Recognition of a NikR nickel-binding domain by an antibody Fv

The target is a protein from a Candidatus Lokiarchaeota archaeon that contains the C-terminal nickel-binding domain of the transcription factor NikR: MTAEEVEDAASYEISNNLVPVSKKILGNMIIVAPQENGVLKKLNKIETEFKQQIISKNQMYNPKSISIFLVFEGSIQELQEIVVEINSIKEIKNFRYLIIN

The starting binder is an antibody Fv with a heavy chain (HC) and a light chain (LC): VH: QVQLVQSGAEVKKPGASVKVSCKASGYTFTSLYSHWVRQAPGQGLEWMGTINLYNGNTNYAQKFQGRVSMTRDTSTSTVYMELSSLRYEDTAVYYCARNIDSSAGISRRRAVSALAYWGQGTLVTVSS VL: QSVLTQPASVSGSPGQSITISCTGTSSDIGLLDYLSWYQQHPGKAPKLMIYEATKRPSGVSSRFSGSKSGNTASLTISGLQAEDEADYYCFSYLIVIPGVFGGGTKLTVL

The site centres on a target helix running from I76 to S88, which presents the hydrophobic I76, L79, V83 and V84 among the polar Q77, Q80 and N87 and the acidic E81 and E85. Beside it lie E49 on another helix, a loop containing K90 and K93, and a strand bearing R96 and Y97. The HC loops cover the later turns of the helix, while the LC loops meet the earlier ones. Binder residues are marked HC or LC and numbered sequentially along each chain.

Every structure here is computed, and every verdict on binding comes from a prediction of the interface, with nothing measured. Each trial is compared with the parent, the best design up to that point.

Trial 1 combines HC V112Q and HC S113H in CDR-H3. HC V112 rests against target V84, and HC S113 only grazes target Q80. Predicted binding is sharply reduced, and the variant has no reliable placement on the target. Both new side chains are larger, and glutamine brings a polar amide to a hydrophobic contact, so crowding or mismatched polarity could be responsible.

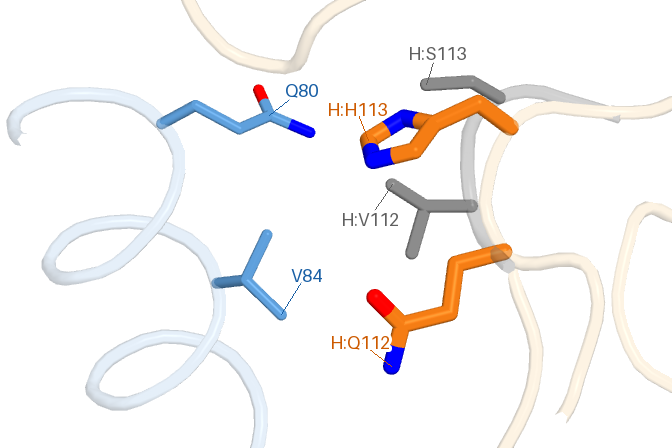
HC V112Q and HC S113H are overlaid on the parent's pose near target Q80 and V84, with old side chains in gray, new ones in orange and target residues in blue. Here and below, any dashes link polar atoms that lie close in one sampled model; the text goes by what most predictions agree on, which may be fewer bonds.

Trial 2 makes HC I100R, at a CDR-H3 position with no consistent contact to the target. The result is reduced predicted binding. The arginine finds no lasting partner either, and HC N57 loses its hydrogen bond to target R96. The effect seems indirect, perhaps through the shape of the loop, but the contacts do not establish a cause.

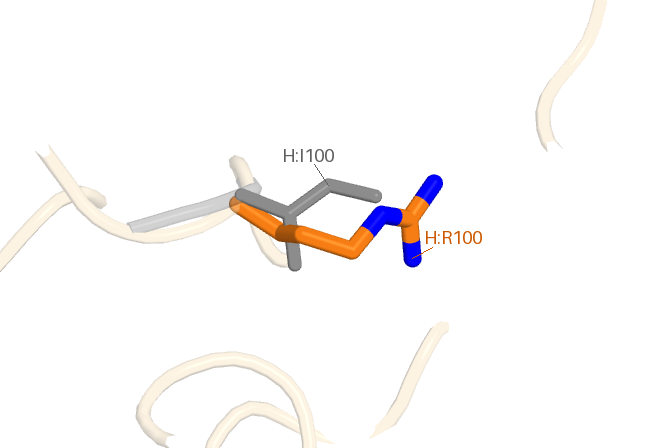
HC I100R is shown with the parent overlaid on the new pose, and no target residue is near enough to appear.

Trial 3 pairs HC R108Y with LC I95L. HC R108 forms a salt bridge with target E85 and lies along V84 and S88. LC I95 touches target V83 and V84 and makes a backbone hydrogen bond to Q80. Predicted binding is greatly reduced, leaving no trustworthy model of the complex. Tyrosine cannot replace the positive charge, and leucine branches at a different carbon from isoleucine; either change might spoil the fit.

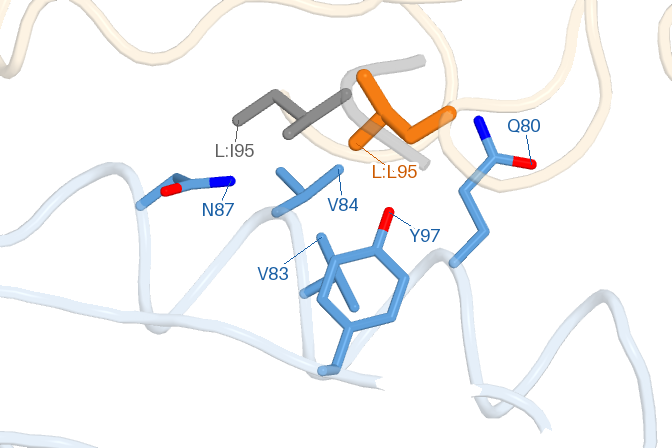
LC I95L is shown with target Q80, V83, V84, N87 and Y97.

In trial 4 the substitutions are HC N55Y and LC Y34A. HC N55 hydrogen-bonds to target N87, and LC Y34 leans on target Q80. Together they strongly reduce predicted binding, and the Fv's position becomes uncertain. One puts a bulky ring in place of a compact amide while the other strips a ring away, so the damage could arise in either chain.

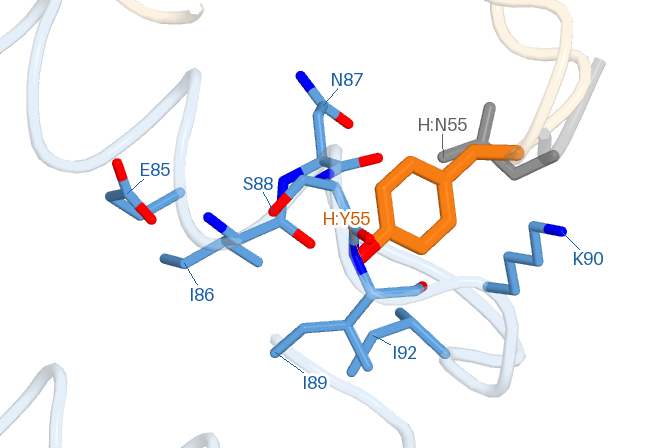
HC N55Y is overlaid on the parent's pose beside target N87 and its neighbours from E85 to K90, along with I92.

Trial 5 makes LC V96M alone. This CDR-L3 valine nestles among target I76, L79 and Y97, where the helix meets the strand. Predicted binding is much reduced, with no dependable pose. Methionine is also hydrophobic, which suggests that the trouble is its greater length or flexibility.

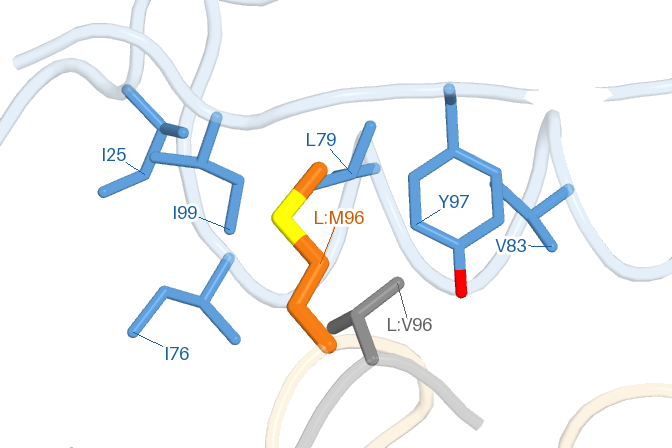
LC V96M is overlaid on the parent's pose among target I25, I76, L79, V83, Y97 and I99.

Trial 6 makes LC V96F, replacing the same valine against target I76, L79 and Y97. Here too predicted binding is heavily reduced, and no convincing complex emerges. A rigid ring and a flexible chain both fall well short of valine, so this recess probably has room only for a compact side chain.

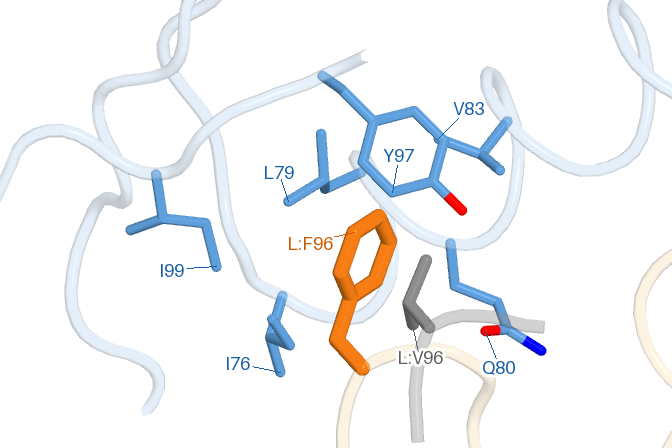
LC V96F is shown among target I76, L79, Q80, V83, Y97 and I99.

Trial 7 joins HC L32Y and HC R109Y. HC L32 touches target S88. HC R109 forms salt bridges with target E49 and E85, makes a backbone hydrogen bond to Q80 and lies against E81, V84 and E85. The pair leaves predicted binding greatly reduced and the docking unresolved. Either ring may be hard to accommodate, and the trial cannot separate that cost from the loss of charge.

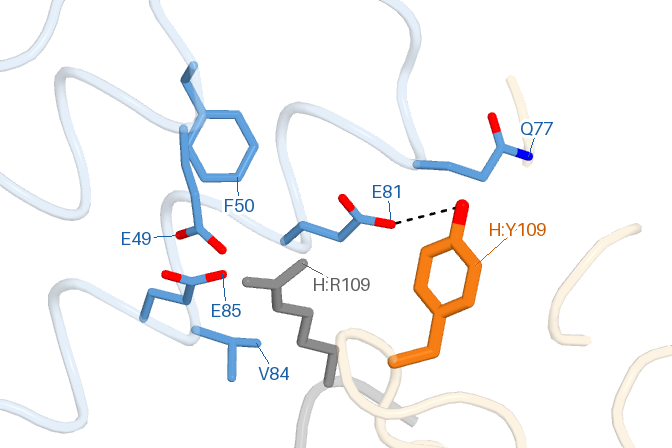
HC R109Y is shown near target E49, F50, Q77, E81, V84 and E85.

Trial 8 removes a hydroxyl with HC Y54F, in CDR-H2, where the tyrosine lies against target S88 and K90. Predicted binding is essentially unchanged, and the parent stays. Phenylalanine keeps those contacts and also touches target I89. The ring appears to do the useful work, with little help from the hydroxyl.

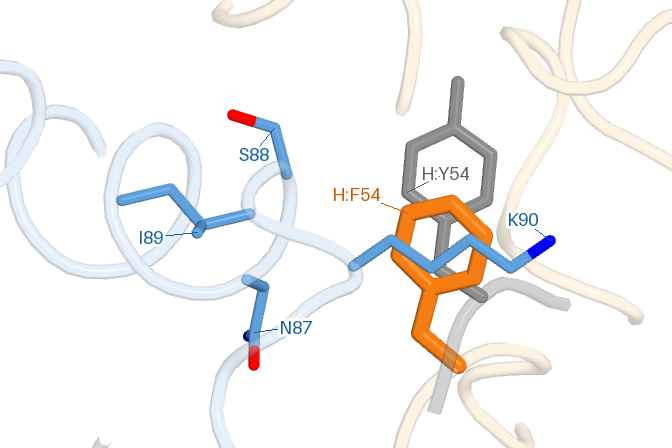
HC Y54F is shown beside target N87, S88, I89 and K90.

Trial 9 makes HC V112I, adding a single carbon to the side chain that meets target V84. Even so, predicted binding is sharply reduced, and the complex cannot be modelled with confidence. Isoleucine preserves both hydrophobicity and branching near the backbone, so the likely problem is space. The larger glutamine of trial 1 fits the same reading.

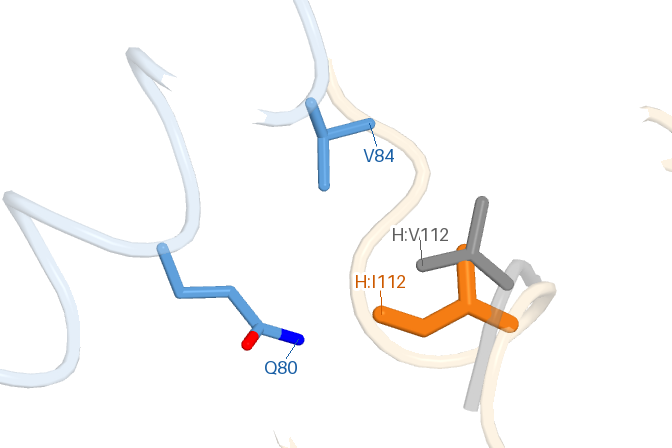
HC V112I is shown with target Q80 and V84.

Trial 10 makes LC I95V. The isoleucine contacts target V83 and V84, with its backbone hydrogen-bonded to Q80. Predicted binding is improved, and this variant becomes the parent. Valine retains the hydrogen bond and the V84 contact but leaves V83. Its neighbour LC V96 now reaches target Q80 and V83, while HC R109 comes away from V84. Trimming the side chain plausibly lets CDR-L3 settle more closely on the helix.

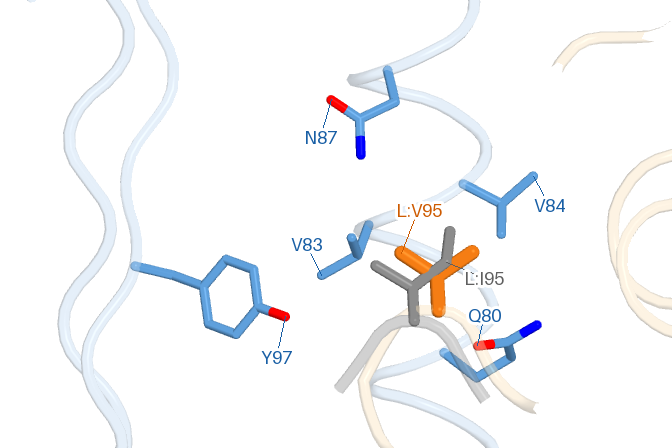
LC I95V is shown with target Q80, V83, V84, N87 and Y97.

Trial 11 makes LC G30R in CDR-L1, where the glycine backbone hydrogen-bonds to target Q77. This leaves predicted binding about where it was, and the substitution is not kept. The Fv shifts, and the arginine touches target V21 in place of the Q77 bond. The exchange seems roughly even, and glycine is evidently dispensable here.

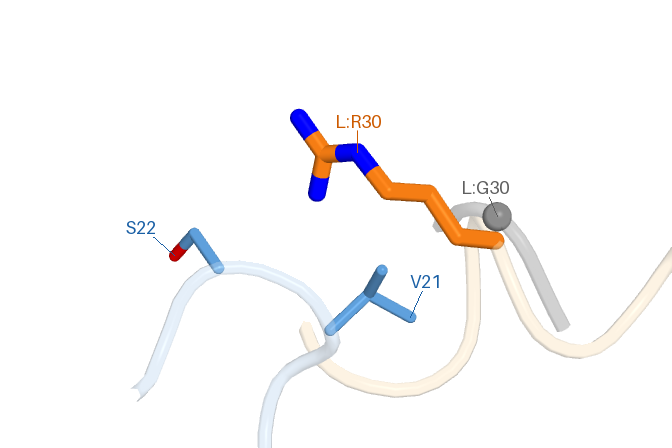
LC G30R is shown near target V21 and S22, with the parent overlaid on the new pose.

Trial 12 combines HC R110K and LC I97M. HC R110 has no persistent target contact, and LC I97 rests on target I76. The combination improves predicted binding, and both substitutions pass into the parent. The lysine remains free of stable target contacts, and the methionine stays on I76. Elsewhere LC I29 meets target P20, and LC V95 regains target V83. A flexible methionine might ease the seating of the LC, but an indirect contribution from the lysine is equally open.

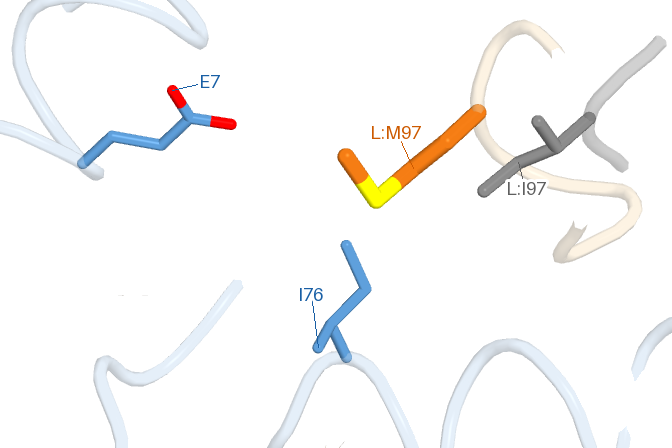
LC I97M is shown with target E7 and I76.

Trial 13 pairs HC N52I with LC G30V. HC N52 just brushes target N87, and LC G30 has its backbone hydrogen bond to target Q77. Predicted binding is improved, and the double variant is the new parent. In a shifted pose, HC I52 sits against target N87, and LC V30 trades the hydrogen bond for contact with target V21 and I76. HC Y54 gains target I89 and a backbone hydrogen bond to K93, which HC N55 also touches. LC I29 leaves target P20, and LC V95 leaves target V84. Added nonpolar contact at both ends of the helix probably outweighs these losses, though neither substitution can be credited alone.

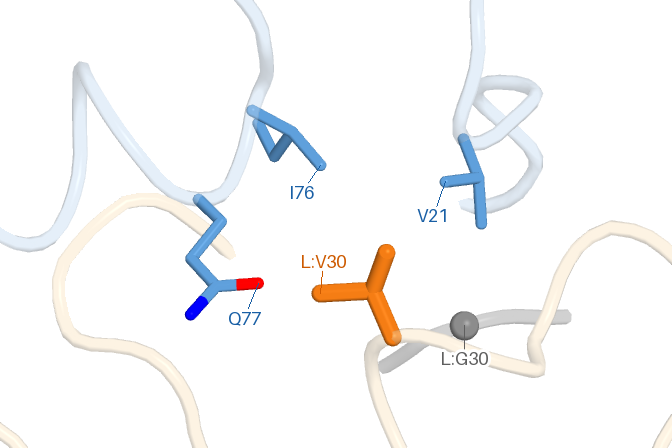
LC G30V is shown with target V21, I76 and Q77.

Trial 14 makes HC Y54F and HC R109T. HC Y54 now spans target S88, I89 and K90 and has the backbone bond to K93. HC R109 holds its salt bridges to target E49 and E85, along with contacts to Q80 and E81. Predicted binding is effectively unchanged, so the parent is retained. The pose moves; the phenylalanine keeps its packing without the K93 bond, and LC Y34 loses a contact with target Q77. Threonine preserves the backbone bond to Q80 and the E81 contact but forms no salt bridge. Those bridges thus appear less important than they look, perhaps because exposed charges are nearly as well satisfied by water.

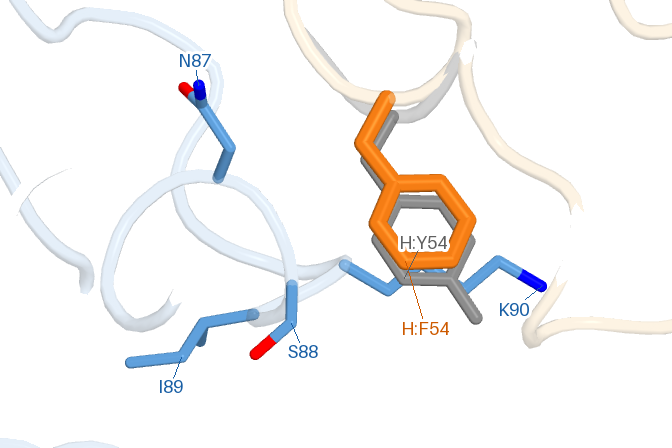
HC Y54F is shown against target N87, S88, I89 and K90.

Trial 15 combines LC V30T and LC L94K. LC V30 contacts target V21 and I76, and LC L94 lies on target Q80. A large reduction in predicted binding follows. The Fv shifts, the threonine makes no steady contact, and the lysine touches target Q77 instead of Q80. LC M97 leaves target I76 and HC Y54 loses its bond to target K93, although HC R109 gains a salt bridge with target E81. Both substitutions make a nonpolar side chain polar, which likely loosens the LC's hold around I76.

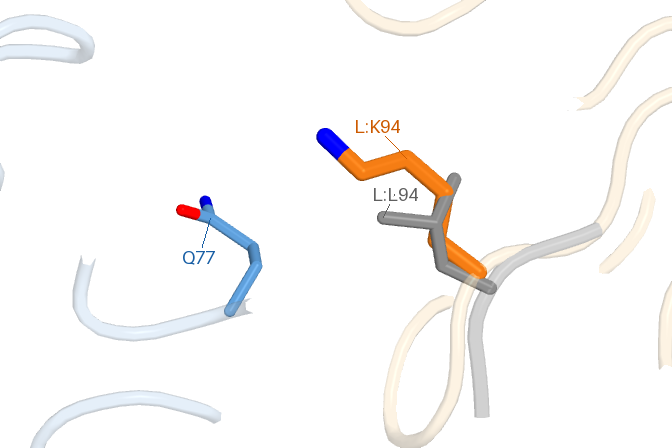
LC L94K is shown beside target Q77, with the parent overlaid on the new pose.

Trial 16 makes HC N55M and LC P98V. HC N55 hydrogen-bonds to target N87 and touches K93, while LC P98 rests against target N17. Predicted binding is severely reduced, and no credible pose remains. Methionine cannot reproduce the amide's hydrogen bonding, and removing proline may relax CDR-L3. As in trial 4, the loss of HC N55 is a suspect, but it comes with another change.

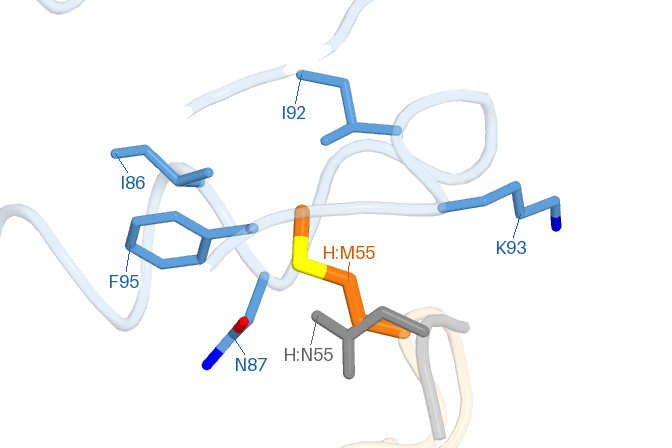
HC N55M is overlaid on the parent's pose near target I86, N87, I92, K93 and F95.

Trial 17 pairs HC Y54R with HC R109K, replacing the ring on target S88, I89 and K90 and the arginine that bridges target E49 and E85. Predicted binding is strongly reduced. The new arginine keeps S88 and K90 but loses I89 and the backbone bond to K93. The lysine retains the E49 salt bridge and the Q80 backbone bond, but no longer bridges to E85. HC N55 also leaves target K93, and LC Y34 leaves target Q77. Since trial 14 tolerates losing both bridges, HC Y54R is the likelier cause: it removes the ring and brings positive charge near target K90 and K93.

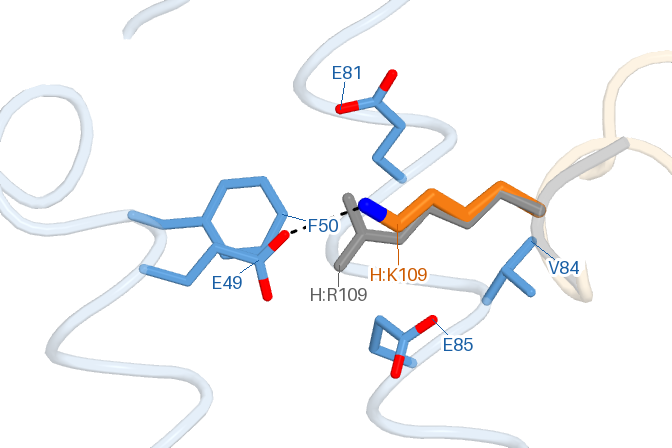
HC R109K is shown with target E49, F50, E81, V84 and E85.

Trial 18 combines HC Y33W and LC V95F. HC Y33 hydrogen-bonds to target N87, and LC V95 touches target Q80 and V83, with a backbone bond to Q80. With these substitutions, predicted binding is much reduced. The tryptophan loses the N87 bond and lies on target V84. The phenylalanine reaches target Y12, V83 and Y97 and keeps the backbone bond, and LC V96 gains its own backbone bond to Q80. However, the pose shifts, and HC Y54 and HC N55 both lose target K93. The larger rings may win local contacts at the expense of the overall fit.

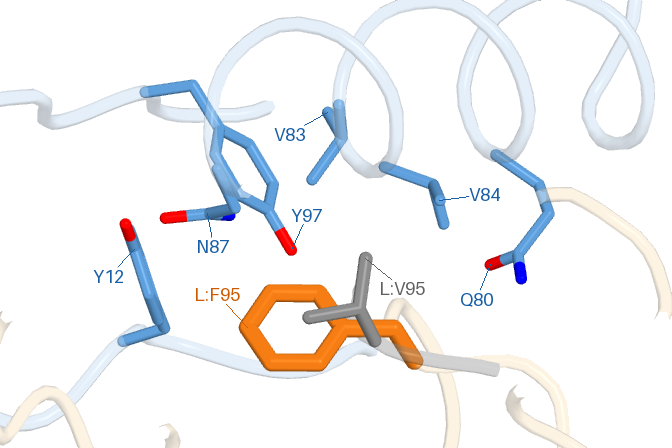
LC V95F is shown among target Y12, Q80, V83, V84, N87 and Y97.

The best design is the parent established in trial 13, carrying HC N52I, HC R110K, LC G30V, LC I95V and LC I97M. Its predicted binding is greatly improved over the start, and its interface is modelled with confidence.

Its sequence is: VH: QVQLVQSGAEVKKPGASVKVSCKASGYTFTSLYSHWVRQAPGQGLEWMGTIILYNGNTNYAQKFQGRVSMTRDTSTSTVYMELSSLRYEDTAVYYCARNIDSSAGISRRKAVSALAYWGQGTLVTVSS VL: QSVLTQPASVSGSPGQSITISCTGTSSDIVLLDYLSWYQQHPGKAPKLMIYEATKRPSGVSSRFSGSKSGNTASLTISGLQAEDEADYYCFSYLVVMPGVFGGGTKLTVL

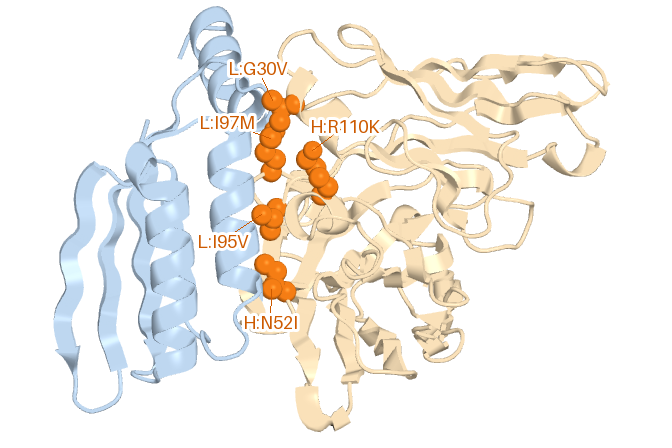
The whole final complex is shown with the target in pale blue, the binder in pale orange and the side chains that differ from the start as orange spheres.

For this target, the predictions favor compact hydrophobic side chains along the central helix. The clearest cases are valine at LC 96 against target I76, L79, V83 and Y97, valine at HC 112 against target V84, and valine at LC 95, whose backbone bonds to target Q80. Enlarging any of these is best avoided, even by one carbon. With less certainty, because the substitutions come in pairs, they favor nonpolar residues at LC 30, 94 and 97 over target V21, I76 and Q80, and isoleucine at HC 52 against target N87.

At the far end of the helix, the predictions favor keeping HC Y33 and HC N55 as hydrogen-bond partners for target N87, and an aromatic ring at HC 54, preferably avoiding positive charge near target K90 and K93. HC R108 and HC R109 complement the target's acidic E85 and E49, although HC 109 can do without its charge. Throughout, a close fit appears to matter more for predicted binding than added bulk or extra salt bridges.